User: An aspartate on a loop of my target, a proteasome-type protease from Hyphomicrobiales, is the most distinctive residue of the site a nanobody is designed against.

The target, possibly a single domain, is: MVFIQVRLDDTAPHIFERFSQAISQAPEVLECHMVIGGFDYLVKARIADMSLFQDFLERVILPLPGVGETHTYASVADVKPDALLPI

The starting nanobody is: QVQLQESGGGLVQAGGSLRLSCAASGSSFPISKMGWYRQAPGKQREFVAISRRTTDYVAGSVKGRFTISRDNAKNTVYLQMNSLEPEDTAVYYCNVDTGYGEYWGQGTQVTVSA

The two are predicted to dock like this:
């Protein structure tokens, strides 16, 4: 499991729509959130093996519209897995 | 409409060098992304290098041998390929994103002989 911070460096009209449409088609991407803060998107993705991470980055993330800077965080432990909402 | 003109491909011996060029014309706006992909026969298209507004990236498979650069005044991206190996043999494609759309070149053949 990896988490990727993505900052766009393109101000073209509709760049956010183009990014959102493109990343929605990537099967390795489990979640993508537009955020408020120091970057634009937080991406959650599953890769089969960390040895495949560089291929994933180069094939899936770097081609996305407007992508400028990326920072990746690999999950080493799931400290609180499968939490259910208390009802 | 954006048009791409690729040049610099050809035949070279192993250990040799080539410089690819891709000139973009017809864009009313600064180009945000220019880069290179390659495809060998029977293989998937592979990322090679990209030059963005703030950062450049070179694929791990060619890092240290290939260098990307761009001349924004000419809307031209360059790929300097050094220490070429037979496994670098492929069709190399220029890729450009203007922020408004994505464009691909026709491809230029690079052949590295042993």
């Amino acid at each position: 499991m990896v988490f990727i911070q993505v900052r766009l460096d393109d101000t073209a009209p509709h760049i956010f729509e183009r990014f959102s449409q493109a990343i929605s088609q990537a099967p390795e991407v489990l979640e993508c959130h537009m955020v408020i803060g120091g970057f634009d998107y937080l991406v959650k993705a599953r890769i089969a093996d960390m040895s495949l991470f560089q291929d994933f980055l180069e094939r899936v993330i770097l081609p996305l519209p407007g992508v400028g800077e990326t920072h990746t965080y690999a999950s080493v432990a799931d400290v609180k897995p499968d939490a259910l909402l208390p009802i | 409409q954006v048009q791409l003109q690729e040049s610099g491909g050809g035949l070279v011996q192993a250990g040799g060098s080539l410089r690819l060029s891709c000139a973009a014309s017809g864009s009313s706006f600064p180009i945000s992304k220019m880069g290179w992909y390659r495809q060998a026969p029977g293989k998937q298209r592979e990322f090679v290098a990209i030059s963005r507004r703030t950062t450049d990236y070179v694929a791990g498979s060619v890092k240290g041998r290939f260098t990307i650069s761009r001349d924004n005044a000419k809307n031209t991206v360059y790929l300097q390929m050094n220490s070429l190996e037979p496994e670098d043999t492929a069709v190399y494609y220029c890729n450009v994103d203007t922020g408004y759309g994505e464009y691909w070149g026709q491809g230029t053949q690079v052949t590295v002989s042993a």

How do they meet?

Model: The aspartate is the target's D9, contacted by the nanobody's CDR2. The site also includes the target's D10, A12 and P13 on that loop, the helical R18, E58 and L62, and the stretch from P63 to E69. Numbering is sequential along each chain, not by an antibody scheme. All structures and binding effects here are computed, and only experiments could confirm them. Each mutant changes the nanobody and is compared with the reference, the best design so far.

User: T54 in CDR2 hydrogen-bonds to the target's D9 through backbone and side chain, and rests against it. What does T54→S do?

Model: The mutant ranks about the same, so the reference stays. Serine keeps the hydrogen bonds but loses the packing, suggesting that threonine's methyl adds little.

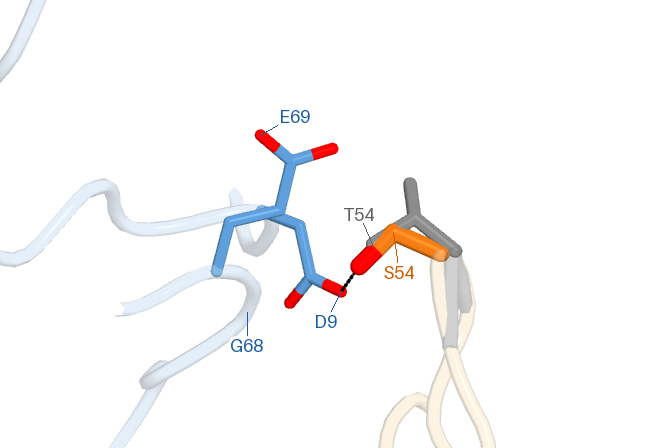
T54→S near target D9, G68 and E69, with the old side chain gray, the new one orange and target residues blue. Here and below, any dashes link polar atoms that lie close in one sampled model; a bond that most other predictions lack is treated as absent in the text.

User: And S32→N in CDR1? The serine lies against the target's D10 and hydrogen-bonds to it.

Model: Computed binding holds steady, and S32 remains. Asparagine still touches D10 but bonds to the target's D9 instead, apparently an even trade between neighboring acids.

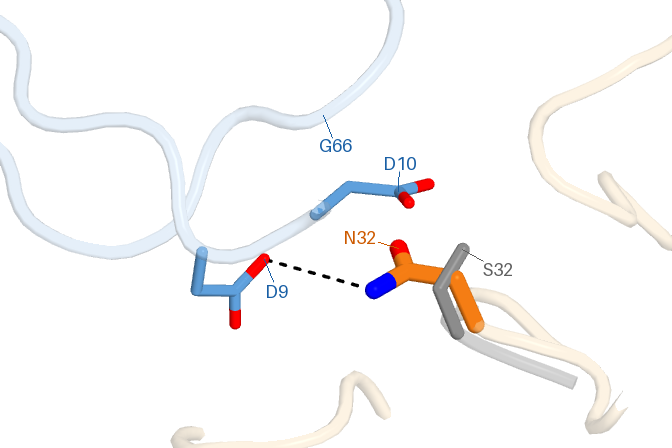
S32→N beside target D9, D10 and G66.

User: What about A59→N/G101→W? A59 in CDR2 only grazes the target's E58, and G101 in CDR3 its R18.

Model: This pair ranks lower and is dropped. No reliable pose emerges, so there are no contacts to read. Larger side chains may crowd the interface, but either change could be responsible.

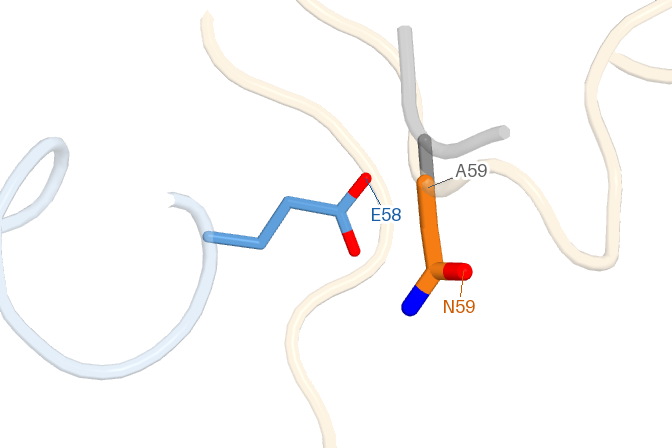
A59→N next to target E58.

User: At the same lightly touching positions, how does A59→E/G101→L fare?

Model: Computed binding goes down, and the reference stands. The pose is again uncertain. Glutamate might repel the target's E58, or leucine might disturb CDR3, but the effects cannot be separated.

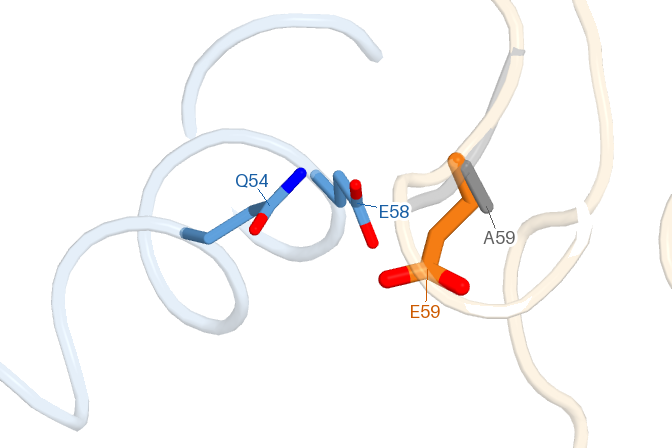
A59→E laid onto the reference pose, with target Q54 and E58.

User: R52 in CDR2 bonds to the backbone of the target's L62 and V67, and leans on its V67 and G68. What happens with R52→S?

Model: It ranks higher and becomes the reference. Serine gives up those contacts and hydrogen-bonds to the target's D9. The nanobody's K33 shifts from the backbone of target P63 to that of L62 and L64, while its R53 settles against target D10. A short polar side chain probably suits D9 and leaves the lysine more room.

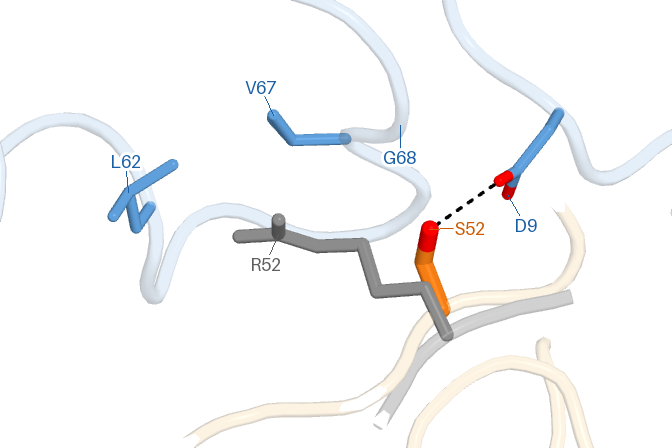
R52→S among target D9, L62, V67 and G68.

User: Y57 in CDR2 now bonds to the target's Q54 and E58 and covers its L57, E58 and L62. Y100 in CDR3 rests on the target's A12 and P13. What of Y57→T/Y100→F?

Model: Computed binding goes down sharply, so both tyrosines stay. The mutant has no dependable pose. Threonine removes a broad ring from the helix surface, whereas phenylalanine removes only a hydroxyl. That makes position 57 the likelier cause, though neither change is tested alone.

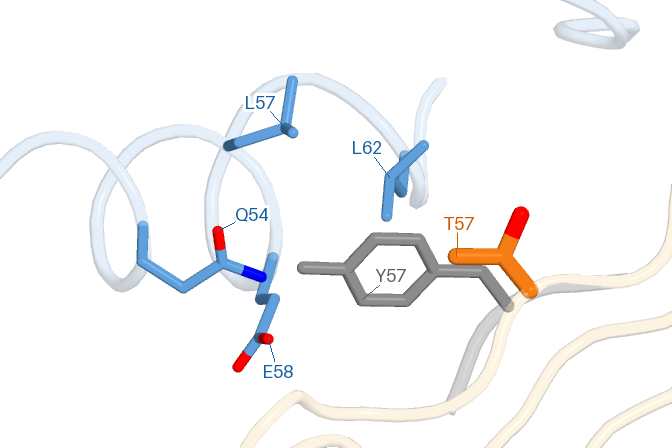
Y57→T facing target Q54, L57, E58 and L62.

User: K33 in CDR1 bonds to the backbone of the target's L62 and L64. How does K33→F compare?

Model: It ranks far lower and is discarded, with no trustworthy pose. Backbone carbonyls accept hydrogen bonds, and a phenyl ring has none to donate, which plausibly explains the loss.

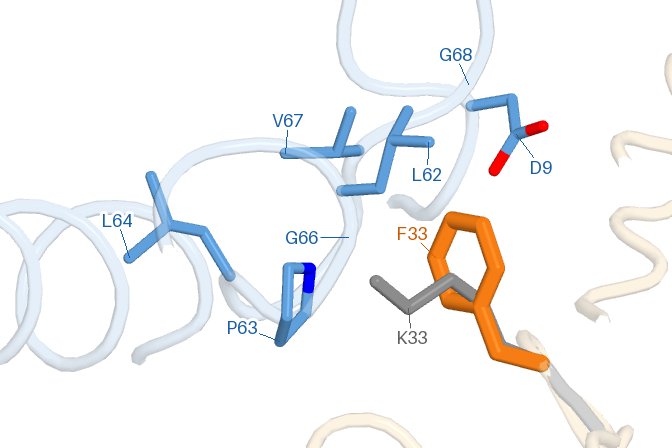
K33→F laid onto the reference pose, with target D9, L62, P63, L64, G66, V67 and G68.

User: S52 hydrogen-bonds to the target's D9. What does S52→G give?

Model: Computed binding goes down, and serine is kept. Glycine hardly reaches D9. The nanobody's T54 also loses its side-chain bond to D9, and its R53 loses packing and a salt bridge with target D10. Its G99 gains a backbone bond to D10, but its D97 comes close to that like charge. Smallness alone seems insufficient, and the hydroxyl probably helps organize this patch.

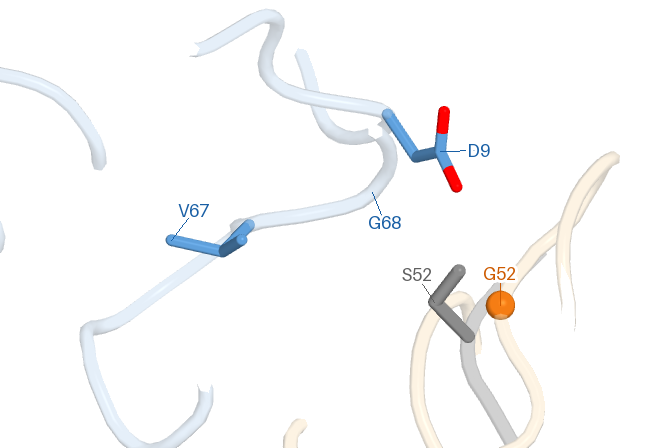
S52→G near target D9, V67 and G68.

User: And K33→R, where lysine bonds to the target's backbone at L62 and L64?

Model: The ranking is essentially unchanged, so lysine stays. Arginine keeps those bonds and adds the backbone of target P63. However, the nanobody's R53 loses its salt bridge and packing with target D10, and its D97 approaches that acid. The gains and losses may cancel.

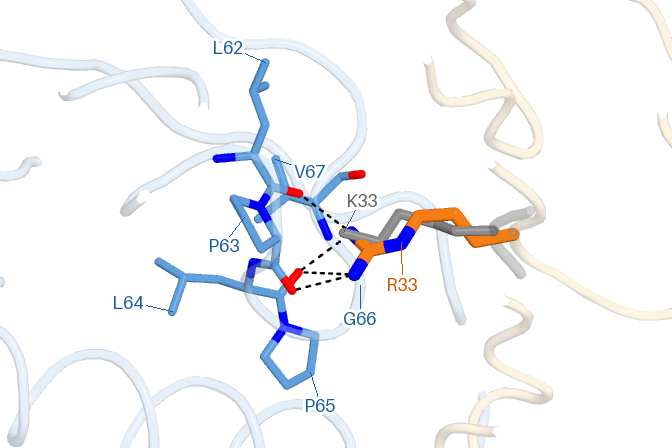
K33→R along target L62 through V67.

User: G101 just brushes the target's R18. What about G101→A?

Model: Computed binding is level, and the reference is retained. Alanine brushes R18 just as lightly, so a methyl appears to fit without contributing.

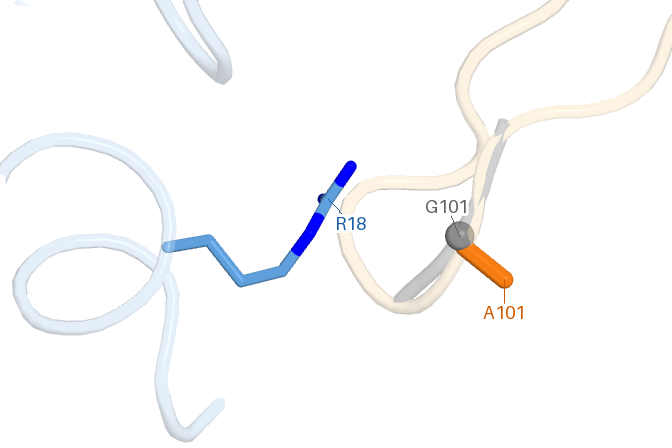
G101→A beside target R18.

User: How does K33→R/T98→N do? K33 holds the target's backbone at L62 and L64, and T98 in CDR3 scarcely meets its D10.

Model: This mutant ranks higher, and both changes enter the reference. The contacts shift as they do with K33→R alone, and asparagine still scarcely meets D10. Since arginine alone is neutral, the gain presumably needs T98→N, by itself or in combination. The contacts do not explain why.

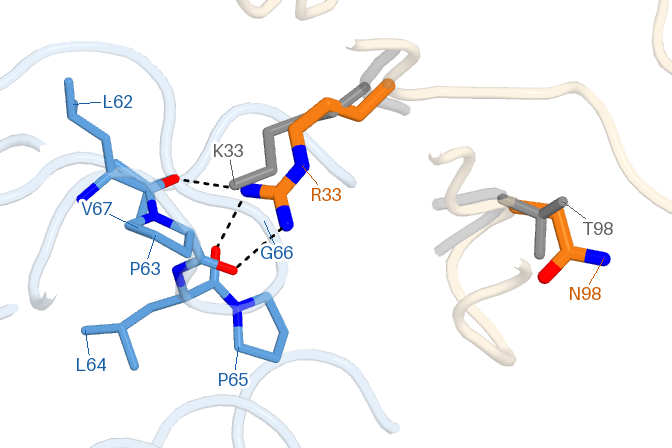
The K33→R/T98→N mutant, shown at target L62 through V67.

User: R53 in CDR2 lies against the target's D9, with hydrogen bonds involving each residue's backbone. What does R53→N do?

Model: It ranks alongside the reference and is not adopted. Asparagine makes the same contacts, so a positive charge seems unnecessary here.

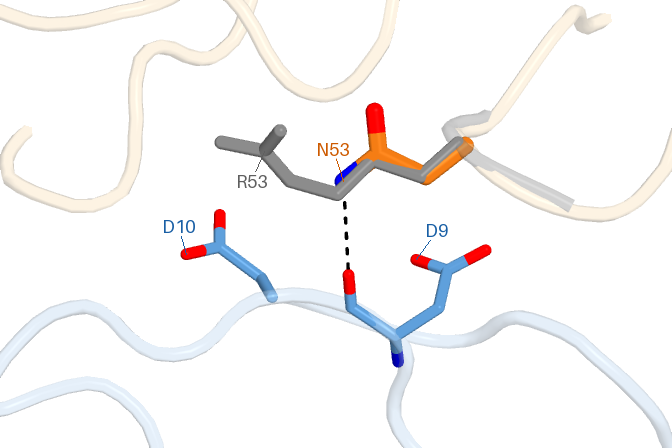
R53→N with target D9 and D10.

User: What about G101→D, at the glycine that grazes the target's R18?

Model: Computed binding stays about where it is, and so does the reference. Aspartate forms no salt bridge with R18, which may be why its charge brings nothing. Elsewhere, the nanobody's R33 trades its bond to the backbone of target P63 for packing on G66.

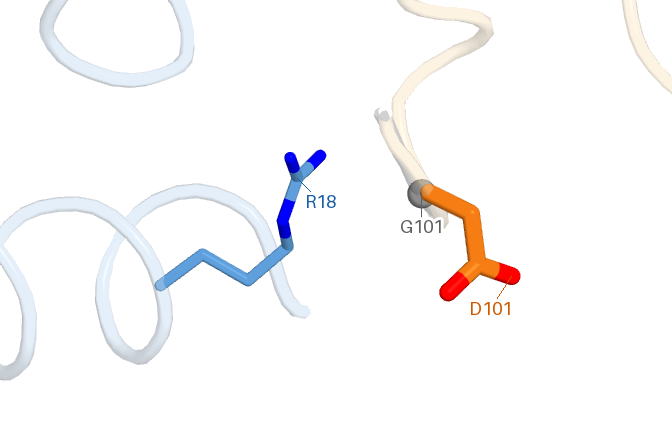
G101→D near target R18.

User: And R53→Y, replacing the arginine that packs against and bonds to the target's D9?

Model: It ranks about even, leaving arginine in place. Tyrosine loses the bond to D9's backbone but keeps the one from its own, and lies against target D9 and D10. The nanobody's T55 gains a bond to the backbone of target G68. Position 53 seems to work largely through its main chain.

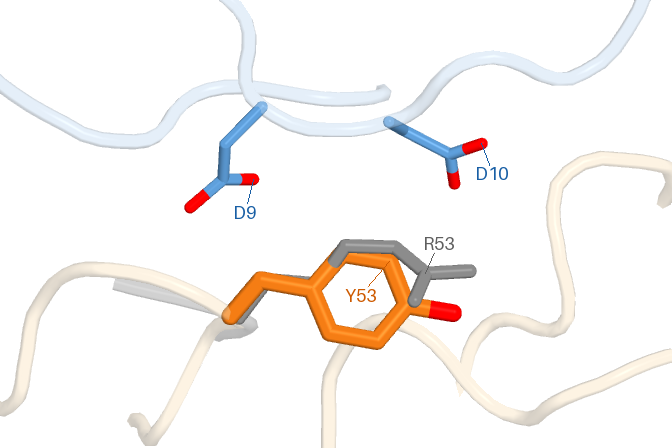
R53→Y against target D9 and D10.

User: I50 in CDR2 makes only faint contact with the target's L62. What comes of I50→K?

Model: Computed binding goes up, making this the reference. Lysine packs on L62 and bonds to the backbone of target L62 and V67, as the nanobody's R52 does in the starting design. The nanobody's R33 releases target L62 and L64 but keeps P63. Position 50 probably offers a good approach to these carbonyls, with lysine's carbon chain against the leucine.

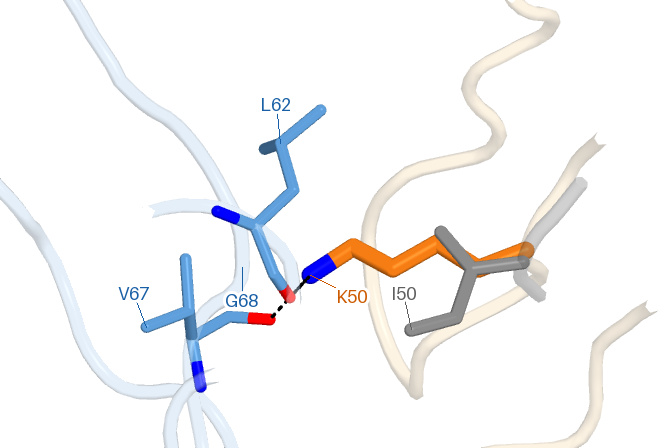
I50→K facing target L62, V67 and G68.

User: G99 in CDR3 bonds through its backbone to the target's R18. How does G99→A fare?

Model: The mutant ranks lower, so glycine stays. Alanine only skims the target's A12, H14, I15 and R18. The nanobody's N98 takes over the bond to R18 and its D97 moves away from target D10, but its Y100 comes off target A12 and P13. The loop likely needs glycine's flexibility or small size to seat that tyrosine.

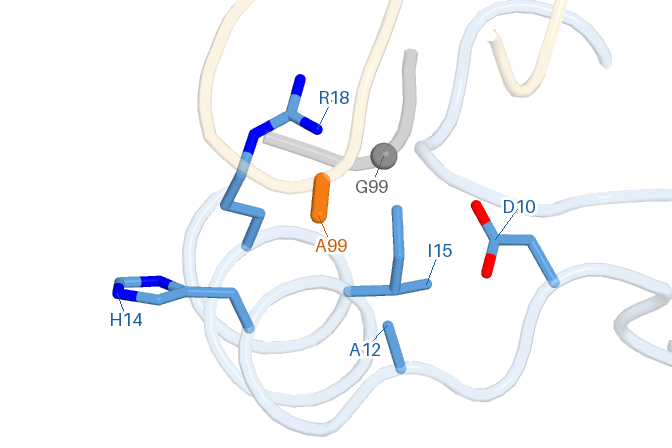
G99→A among target D10, A12, H14, I15 and R18.

User: With K50 present, R53 still rests on and bonds to the target's D9. What does R53→N do in this setting?

Model: Computed binding is much the same, and R53 is kept. Asparagine again reproduces the contacts with D9, consistent with a tolerant position.

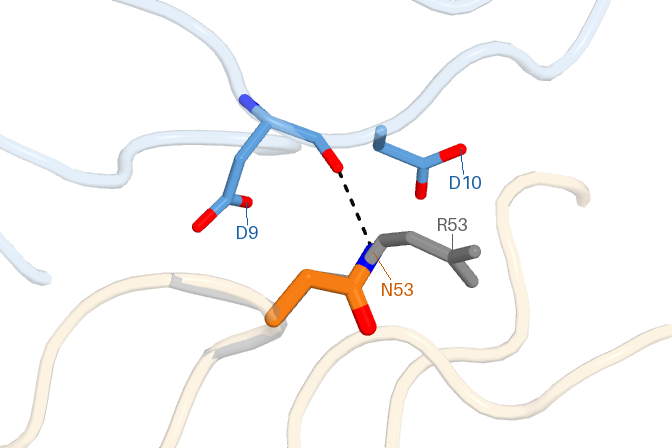
R53→N in the K50 design, beside target D9 and D10.

User: Which design is best overall?

Model: The one carrying K33→R/I50→K/R52→S/T98→N. It ranks far higher than the start, though its predicted interface is only moderately confident.

Its sequence is: QVQLQESGGGLVQAGGSLRLSCAASGSSFPISRMGWYRQAPGKQREFVAKSSRTTDYVAGSVKGRFTISRDNAKNTVYLQMNSLEPEDTAVYYCNVDNGYGEYWGQGTQVTVSA

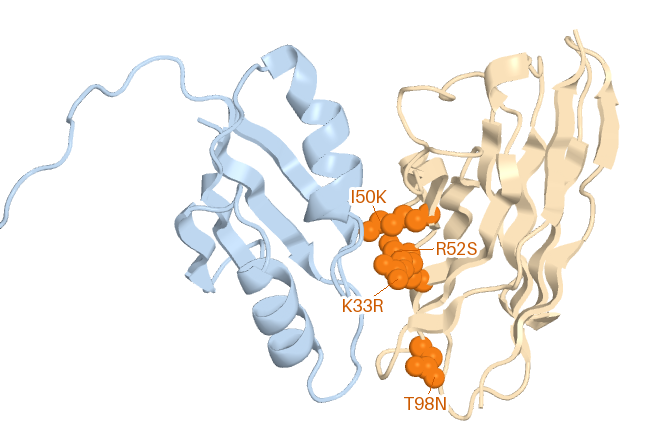
The final complex, with the target pale blue, the nanobody pale orange and the changed side chains as orange spheres.

User: What does this target want from a binder?

Model: The predictions favor small hydroxyl-bearing side chains around the target's D9: serine at nanobody position 52, and threonine or serine at 54. Position 53 contributes its backbone and accepts arginine, asparagine or tyrosine. The target's backbone from L62 to V67 is best met by long, positively charged hydrogen-bond donors, with lysine at nanobody position 50 and arginine or lysine at 33.

The favored design also lays its Y57 and F47 against the target's E58 and L62. In CDR3, D97 forms a salt bridge with the target's R18, G99 bonds to that arginine, and Y100 covers the target's A12 and P13. N98 belongs to a favored pair, for unclear reasons.

On the nanobody, the predictions argue against phenylalanine at 33, arginine or glycine at 52, and alanine at 99. They also disfavor Y57→T/Y100→F and enlarging positions 59 and 101 together, although alanine or aspartate at 101 alone is tolerated.